# Designing a minibinder against methylthioribose kinase

The target was methylthioribose kinase from *Metalysinibacillus jejuensis*.

Target sequence: MIQQFIELGQGYGDVYELIALVDTNKHRFHQAFIFTAKTDDGKPVASLAVAFKPVGESKFMPIYLCREGIPYDEEKLAQRIVVFTEAIQAIERNPVTVELKHSSVFKELALYYQHVVGILRMNNYLPNL

Starting binder: NKKLIRRIYFFLNGKSFIVYVYKIKKGGFLLELKQFYDGKIEFEEYFTNDDGDDLEDIVYIFFDKLEEELQ

A model of the two together, with the target as the first chain:
């Protein structure tokens, strides 16, 4: 199983695109995530992601994500997190919150995504190879 | 002329790969696979307007073709 990280927000994406993907592909839903991290100056931020089962017999497991930068306060959730969580709950699921290192601590995004997949596999949120 | 609209990252056999998805100004999409550290195009495919505007389907078809190349 090969995880592919698909960044939204490059002309087509935001939280509402992620929600639309969930609604359209709920039969392949695997897991929804709230990735929390702290910036270099200690500011808590979040990103949102949804993993889907592969289409048919494909070995590729798509993980769509909205990039980091949503202010994160567990006691006063940002509206984008509320809207996302409600959309996942509408399909009788819940997002899981996972603490990660902030992407800026990595020299390049490829290393950040290796960190993400490693953490998610070790916690049994994603299948191994 | 092309506009980058999406990046897709995956890791395979100890190597990091990126697929760049471009919208072509005159119509269609171009998808290019590169090994992240090399920068050379390992595999690419053009999709015309006749192939549709559903980016999810185009991405699926691209990776289906890529799986055949990786065999």
């Amino acid at each position: 199983m090969i995880q592919q990280f698909i960044e939204l927000g490059q002309g087509y994406g935001d939280v509402y695109e992620l929600i639309a993907l969930v609604d359209t592909n709920k039969h392949r839903f695997h897991q929804a995530f709230i990735f929390t991290a702290k910036t270099d100056d200690g500011k808590p931020v979040a990103s949102l992601a949804v993993a889907f089962k592969p289409v048919g017999e494909s070995k590729f497991m798509p993980i769509y994500l909205c990039r980091e930068g949503i202010p994160y306060d567990e006691e006063k959730l940002a509206q984008r997190i509320v809207v996302f969580t409600e959309a996942i709950q509408a399909i009788e699921r819940n997002p899981v919150t996972v603490e990660l290192k902030h992407s800026s601590v990595f020299k390049e995004l490829a290393l950040y995504y290796q960190h993400v997949v490693g953490i998610l596999r070790m916690n049994n949120y994603l299948p191994n190879l | 002329n092309k506009k980058l609209i999406r990046r897709i990252y995956f890791f395979l056999n100890g190597k990091s790969f990126i697929v760049y998805v471009y919208k072509i100004k005159k119509g269609g999409f171009l998808l290019e696979l590169k090994q992240f550290y090399d920068g050379k195009i390992e595999f690419e495919e053009y999709f015309t307007n006749d192939d549709g505007d559903d980016l999810e389907d185009i991405v699926y078809i691209f990776f289906d073709k890529l799986e055949e190349e990786l065999q």

Every structure and effect described here comes from computational prediction rather than measurement.

## The binder's first strand and helix

Trial 1 made Arg6Asn/Phe11Gln in the starting design, the initial reference. Due to these edits, the predicted interaction was severely undermined. On the binder's first strand, Arg6 had formed a salt bridge with target Glu17 and rested against target Leu8, while Phe11 had lain against target Gln114. The variant could not be placed reliably on the target, and the two edits' effects could not be separated.

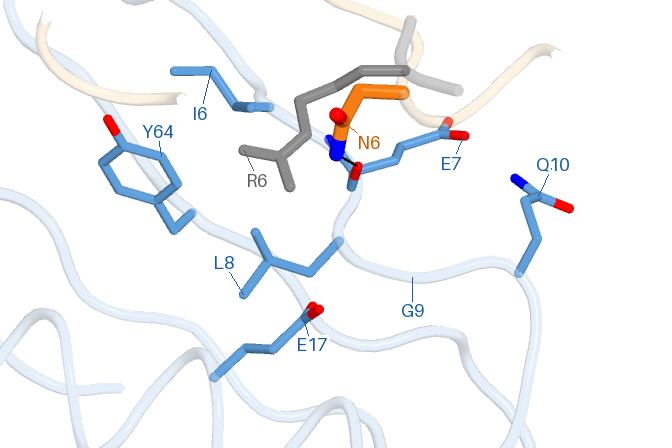
Arg6Asn near target Leu8 and Glu17, with the old side chain gray, the new one orange and target residues blue. Throughout, dashed lines are the polar contacts of just the one model drawn; a bond that most other predictions lack is treated as absent in the text.

Trial 2 tested Phe10Asn/Glu56Val. Should the binder carry this pair, its affinity was predicted to fall steeply. Binder Phe10 had covered target Ile2, Gln4 and Phe60, and Glu56, on the helix, had touched target Leu21. No dependable binding mode emerged. A small polar amide would plausibly make poor cover for that largely hydrophobic patch, although Val56 may have contributed.

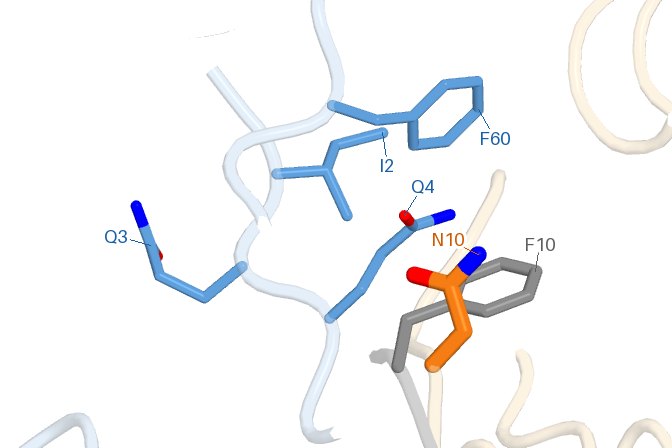
Phe10Asn beside target Ile2, Gln4 and Phe60.

## The helix beside target Ser58 and Phe60

In trial 3, Phe63Leu/Glu67Arg seemed unfavorable to predicted binding when placed in the reference. Binder Leu63 still met target Phe60, as the phenylalanine had. Binder Glu67 had lain against target Ser58 and Phe60, hydrogen-bonding to Ser58 and the backbone of Lys59, whereas the arginine found no lasting contact. Losing these contacts and bringing a positive charge near target Lys59 may explain the decline.

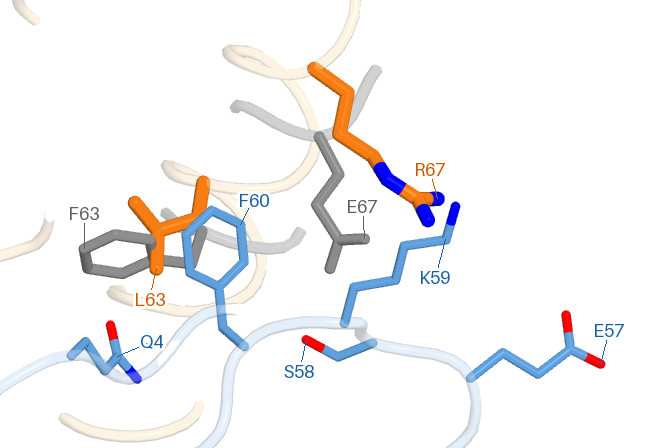
Glu67Arg and Phe63Leu near target Gln4, Ser58, Lys59 and Phe60.

In trial 4, the binder with Asp64Asn was expected to bind far more avidly than the reference. Binder Asp64 had no persistent target contact, and the asparagine only grazed target Ser58. Elsewhere, binder Arg7 settled against target Glu7, and binder Tyr9 traded target Glu7 and Leu109 for Phe5 and Ala110. Removing a negative charge at the rim may have helped, but the contacts hardly explained so large a gain. This variant became the reference.

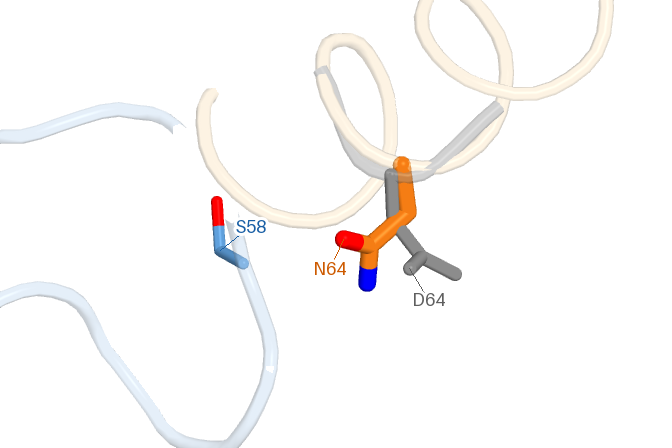
Asp64Asn next to target Ser58.

## The strand paired with the target

Trial 5 introduced Tyr9Arg/Leu66Met. Due to this pair, the modelled interaction was greatly weakened. Binder Tyr9 had made a backbone hydrogen bond with target Phe5, pressed against Phe5, Ala110 and Tyr113, and hydrogen-bonded to Gln114. Binder Leu66 had contacted target Phe60. The variant's position on the target was uncertain. A flexible, charged arginine probably substituted poorly for a ring among these mostly nonpolar neighbors.

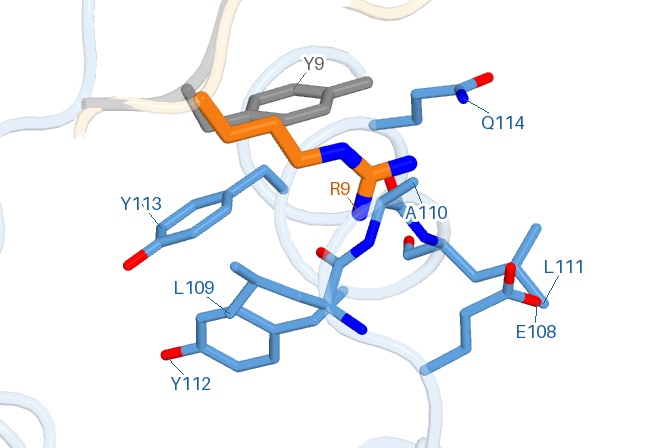
Tyr9Arg, laid onto the earlier design's pose, near target Ala110, Tyr113 and Gln114.

Trial 6 examined Arg6His/Asn64Ala. Should the binder carry both, its predicted affinity would drop sharply. Binder His6 stayed against target Leu8 and hydrogen-bonded to the backbone of target Glu7, but the salt bridge to Glu17 was gone. Binder Ala64 no longer reached target Ser58. The binder also shifted, and its Arg7 lost the salt bridge to target Glu7. Either edit could have caused the shift.

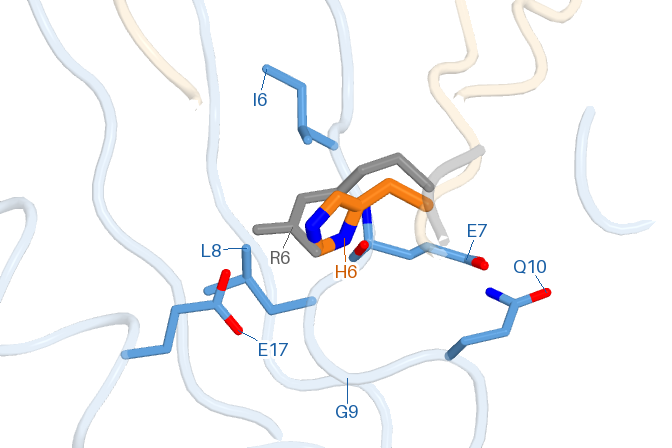
Arg6His near target Glu7, Leu8 and Glu17.

In trial 7, Ile8Met/Phe11Ser appeared inconsequential for predicted binding, and the reference stayed. Binder Met8 lay against target Ile6, as the isoleucine had, one nonpolar side chain standing in for another. Binder Ser11 gave up the ring's contact with target Gln114 and only brushed target Ile2. The ring at position 11 therefore looked dispensable here.

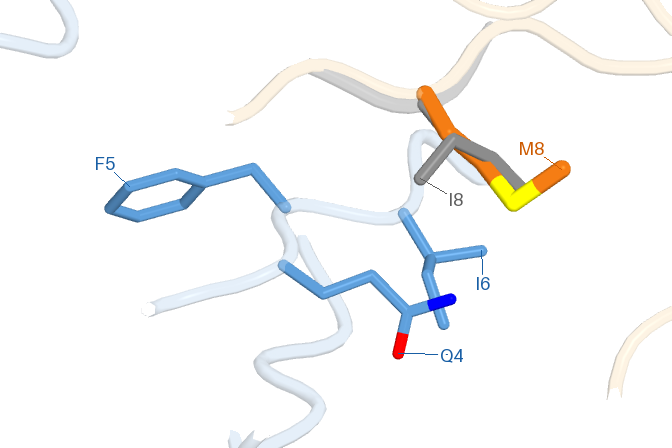
Ile8Met beside target Gln4, Phe5 and Ile6.

In trial 8, the binder with Arg6Met/Leu12Ala was expected to bind about as avidly as the reference, which was retained. Binder Met6 rested on target Ile6 in place of the arginine's contacts with Leu8 and Glu17, and binder Ala12 scarcely reached target Ile2, which the leucine had covered. Binder Leu66 also slipped off target Phe60.

The Glu17 salt bridge was thus not essential in this combination. Arginine and methionine share a long, flexible chain that asparagine and histidine lack, which may matter more than charge at position 6.

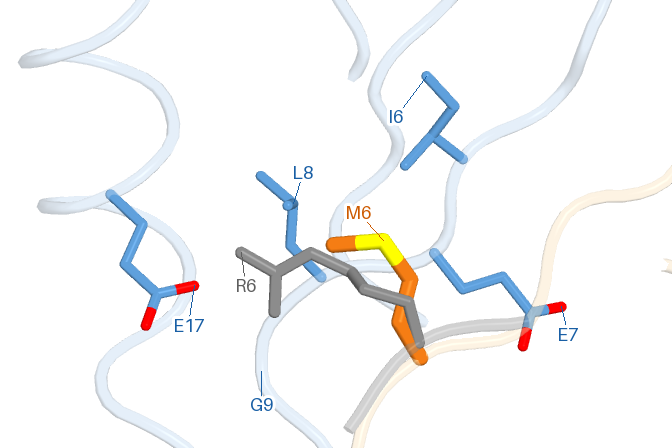
Arg6Met near target Ile6, Leu8 and Glu17.

Trial 9 made Phe10Leu/Leu66Met. With these edits, the predicted interaction was essentially undisturbed, and neither was kept. Binder Leu10 preserved the contacts with target Ile2 and Phe60, and Met66 still met target Phe60. New salt bridges, from binder Glu56 to target Arg28 and binder Glu67 to target Lys59, brought no net gain.

Position 10 apparently needed hydrophobic bulk more than aromaticity. The tolerance of Met66 also pointed to Tyr9Arg as the likelier problem in trial 5.

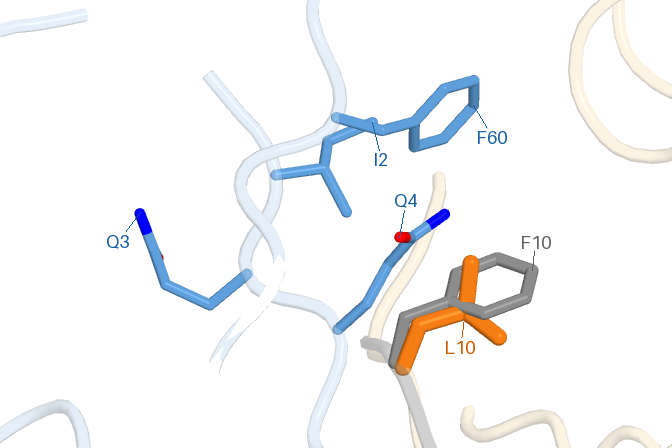
Phe10Leu beside target Ile2 and Phe60.

## Helix positions 66 and 67

Trial 10 tested Leu12Ile/Glu67Lys. Should the binder carry this combination, its computed affinity would fall a long way. Binder Ile12 kept the contact with target Ile2. Binder Lys67, however, held none of the glutamate's contacts with target Ser58, Lys59 and Phe60. This echoed the arginine of trial 3 and suggested that a positive charge fitted badly beside target Lys59, though neither edit was tested alone.

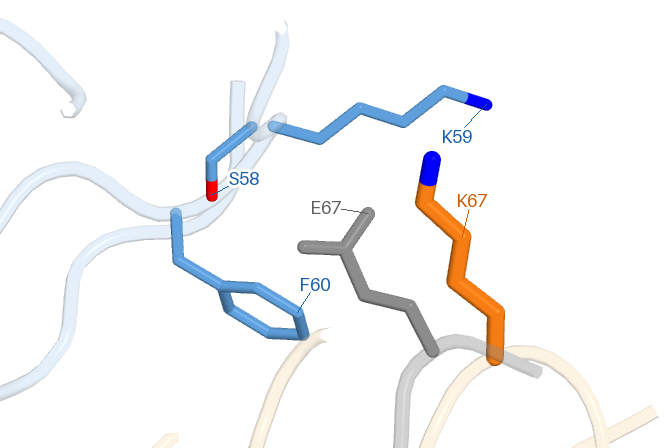
Glu67Lys near target Ser58, Lys59 and Phe60.

In trial 11, Leu66Ser seemed strongly unfavorable to predicted binding. Binder Leu66 had rested against target Phe60, which the short, polar serine did not reach, and binder Tyr9 came away from target Phe5. As a lone edit, this showed that position 66 mattered. Because the Phe60 contact had lapsed harmlessly in trial 8, a nonpolar side chain here may also have supported the binder's own fold.

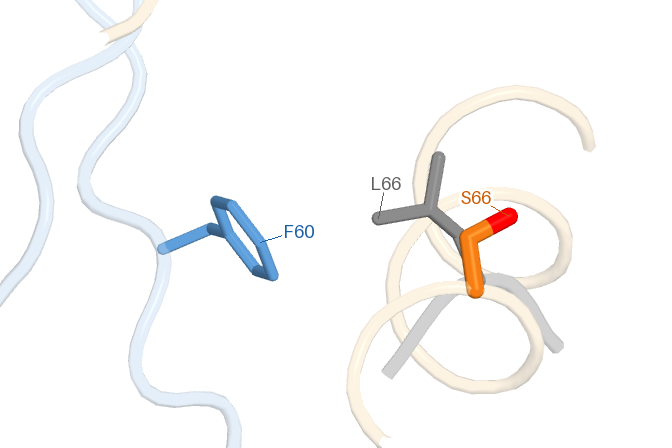
Leu66Ser next to target Phe60.

## The strand opposite target Glu7

In trial 12, the binder with Arg7Phe/Tyr37Trp was expected to bind far less avidly than the reference. Binder Arg7 had engaged target Glu7 through a backbone hydrogen bond, side-chain packing and a salt bridge, despite the like charge of target Arg67 nearby. Binder Tyr37, in a loop, had leaned on and hydrogen-bonded to target Glu108. The prediction gave no trustworthy arrangement. Each edit removed a polar partner of a target glutamate, so either could have been costly.

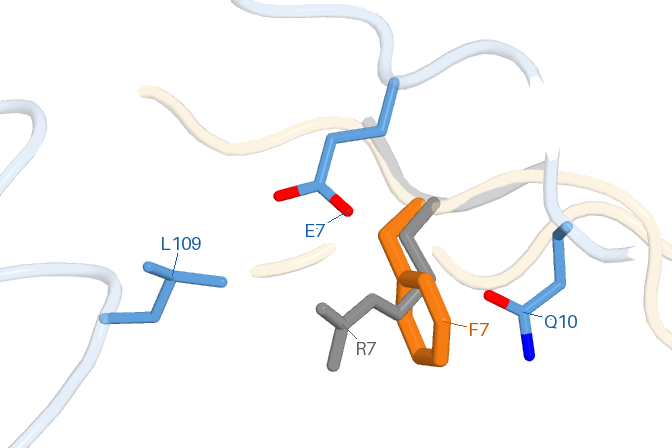
Arg7Phe near target Glu7, Gln10 and Leu109.

Trial 13 introduced Arg7Asn/Leu12Ile. Due to these edits, the predicted interaction was badly undermined. Binder Asn7 kept the backbone hydrogen bond to target Glu7 but lost the salt bridge and packing, while binder Ile12 still touched target Ile2. Backbone pairing alone appeared insufficient at position 7. Yet Ile12 had also been present in trial 10, so a cost from its branched shape could not be excluded.

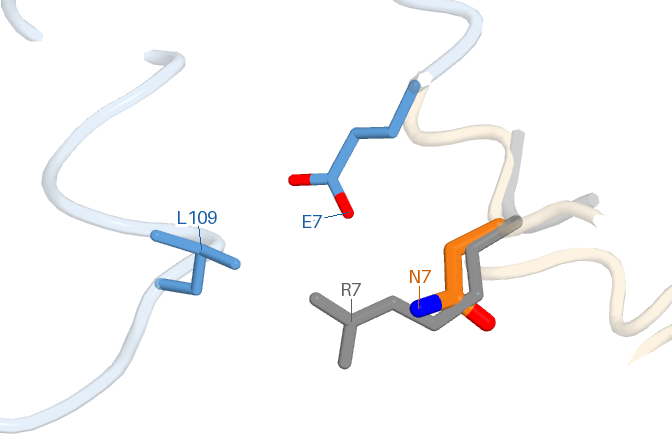
Arg7Asn near target Glu7 and Leu109.

## The binder's loops and helix

Trial 14 examined Asp38Thr/Asn49Lys. Should the binder carry this pair, its affinity was predicted to rise. Neither loop position touched the target consistently, before or after, so contacts did not explain the gain. Both edits made the binder's net charge less negative, as Asp64Asn had, which may have been relevant. The pair was carried into the new reference.

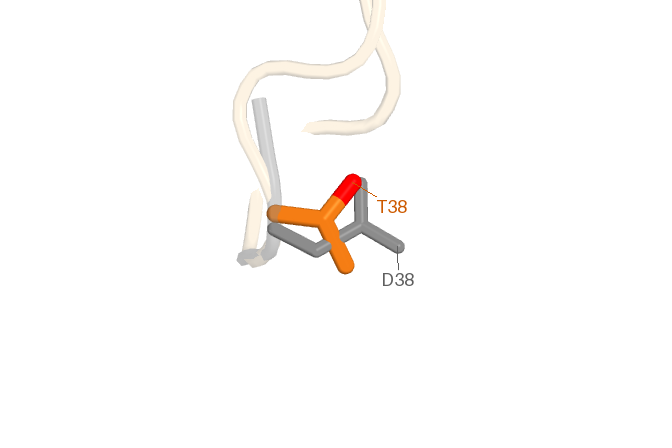
Asp38Thr, with no target residue close enough to be drawn.

In trial 15, Ile5Val/Glu67Tyr seemed favorable to predicted binding. Binder position 5 stayed clear of the target with either residue. In the reference, binder Glu67 touched only target Phe60, whereas the tyrosine spread across target Ile2, Lys59 and Phe60. A broad, uncharged ring plausibly suited this surface better than any charged residue tried there, although Val5 may have contributed indirectly. Both edits joined the reference.

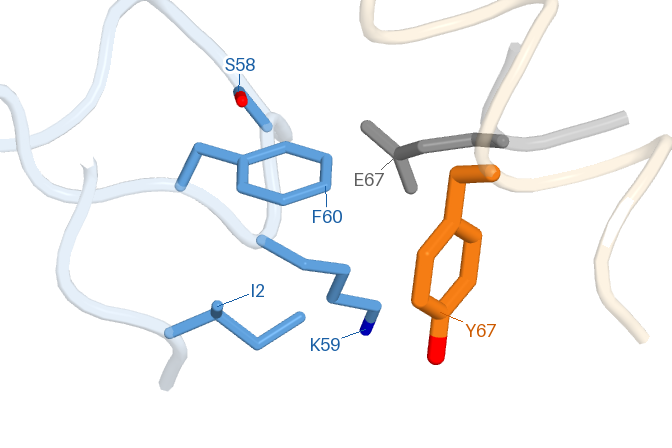
Glu67Tyr beside target Ile2, Lys59 and Phe60.

In trial 16, the binder with Ile41Leu/Phe63Ser was expected to bind about as avidly as the reference, and was set aside. Loop position 41 remained away from the target. Binder Phe63 had lain against target Gln4 and Phe60, and the serine kept the Phe60 contact while hydrogen-bonding to Gln4. Position 63 evidently could do without a ring here, making Glu67Arg the likelier liability in trial 3.

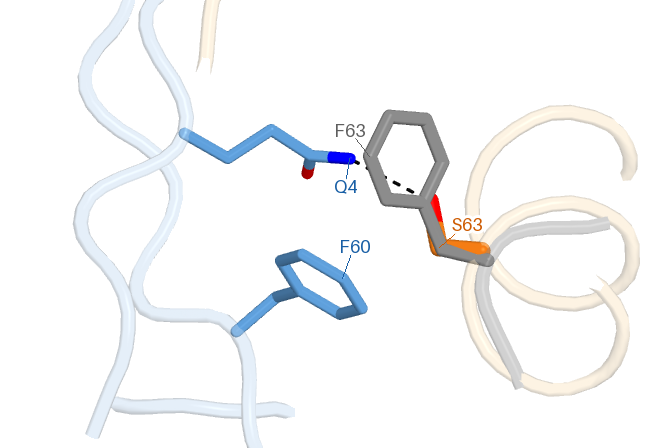
Phe63Ser near target Gln4 and Phe60.

## What the target wants from a binder

The best design came from trial 15 and carried Ile5Val/Asp38Thr/Asn49Lys/Asp64Asn/Glu67Tyr. Its interface was modelled with confidence, and it was predicted to bind far better than the starting design.

Final binder: NKKLVRRIYFFLNGKSFIVYVYKIKKGGFLLELKQFYTGKIEFEEYFTKDDGDDLEDIVYIFFNKLYEELQ

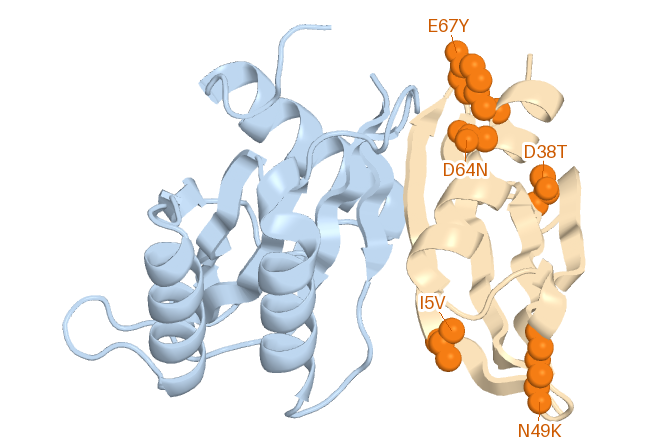
The whole final complex, with the target pale blue, the binder pale orange and side chains that differ from the start as orange spheres.

The predictions favored a binder strand paired with the target's, through backbone hydrogen bonds from binder Arg7 to target Glu7 and from binder Tyr9 to target Phe5. They supported keeping arginine at 7 for its salt bridge and tyrosine at 9 for its packing against target Phe5, Ala110 and Tyr113. A long side chain appeared to suit position 6, and a nonpolar one sufficed at 8.

Around target Ile2 and Phe60, the predictions favored hydrophobic cover: phenylalanine or leucine at binder position 10, leucine or methionine at 66, and tyrosine at 67. Asparagine was much preferred to aspartate at 64, and the loop pair Thr38/Lys49 helped without direct contact. Positions 11 and 63 accepted serine.

The clearest thing to avoid was serine at binder position 66. Asparagine at 10, arginine at 9, loss of Arg7, asparagine or histidine at 6, isoleucine at 12 and a positive charge at 67 also accompanied weaker predicted binding, though each was tested only alongside another edit.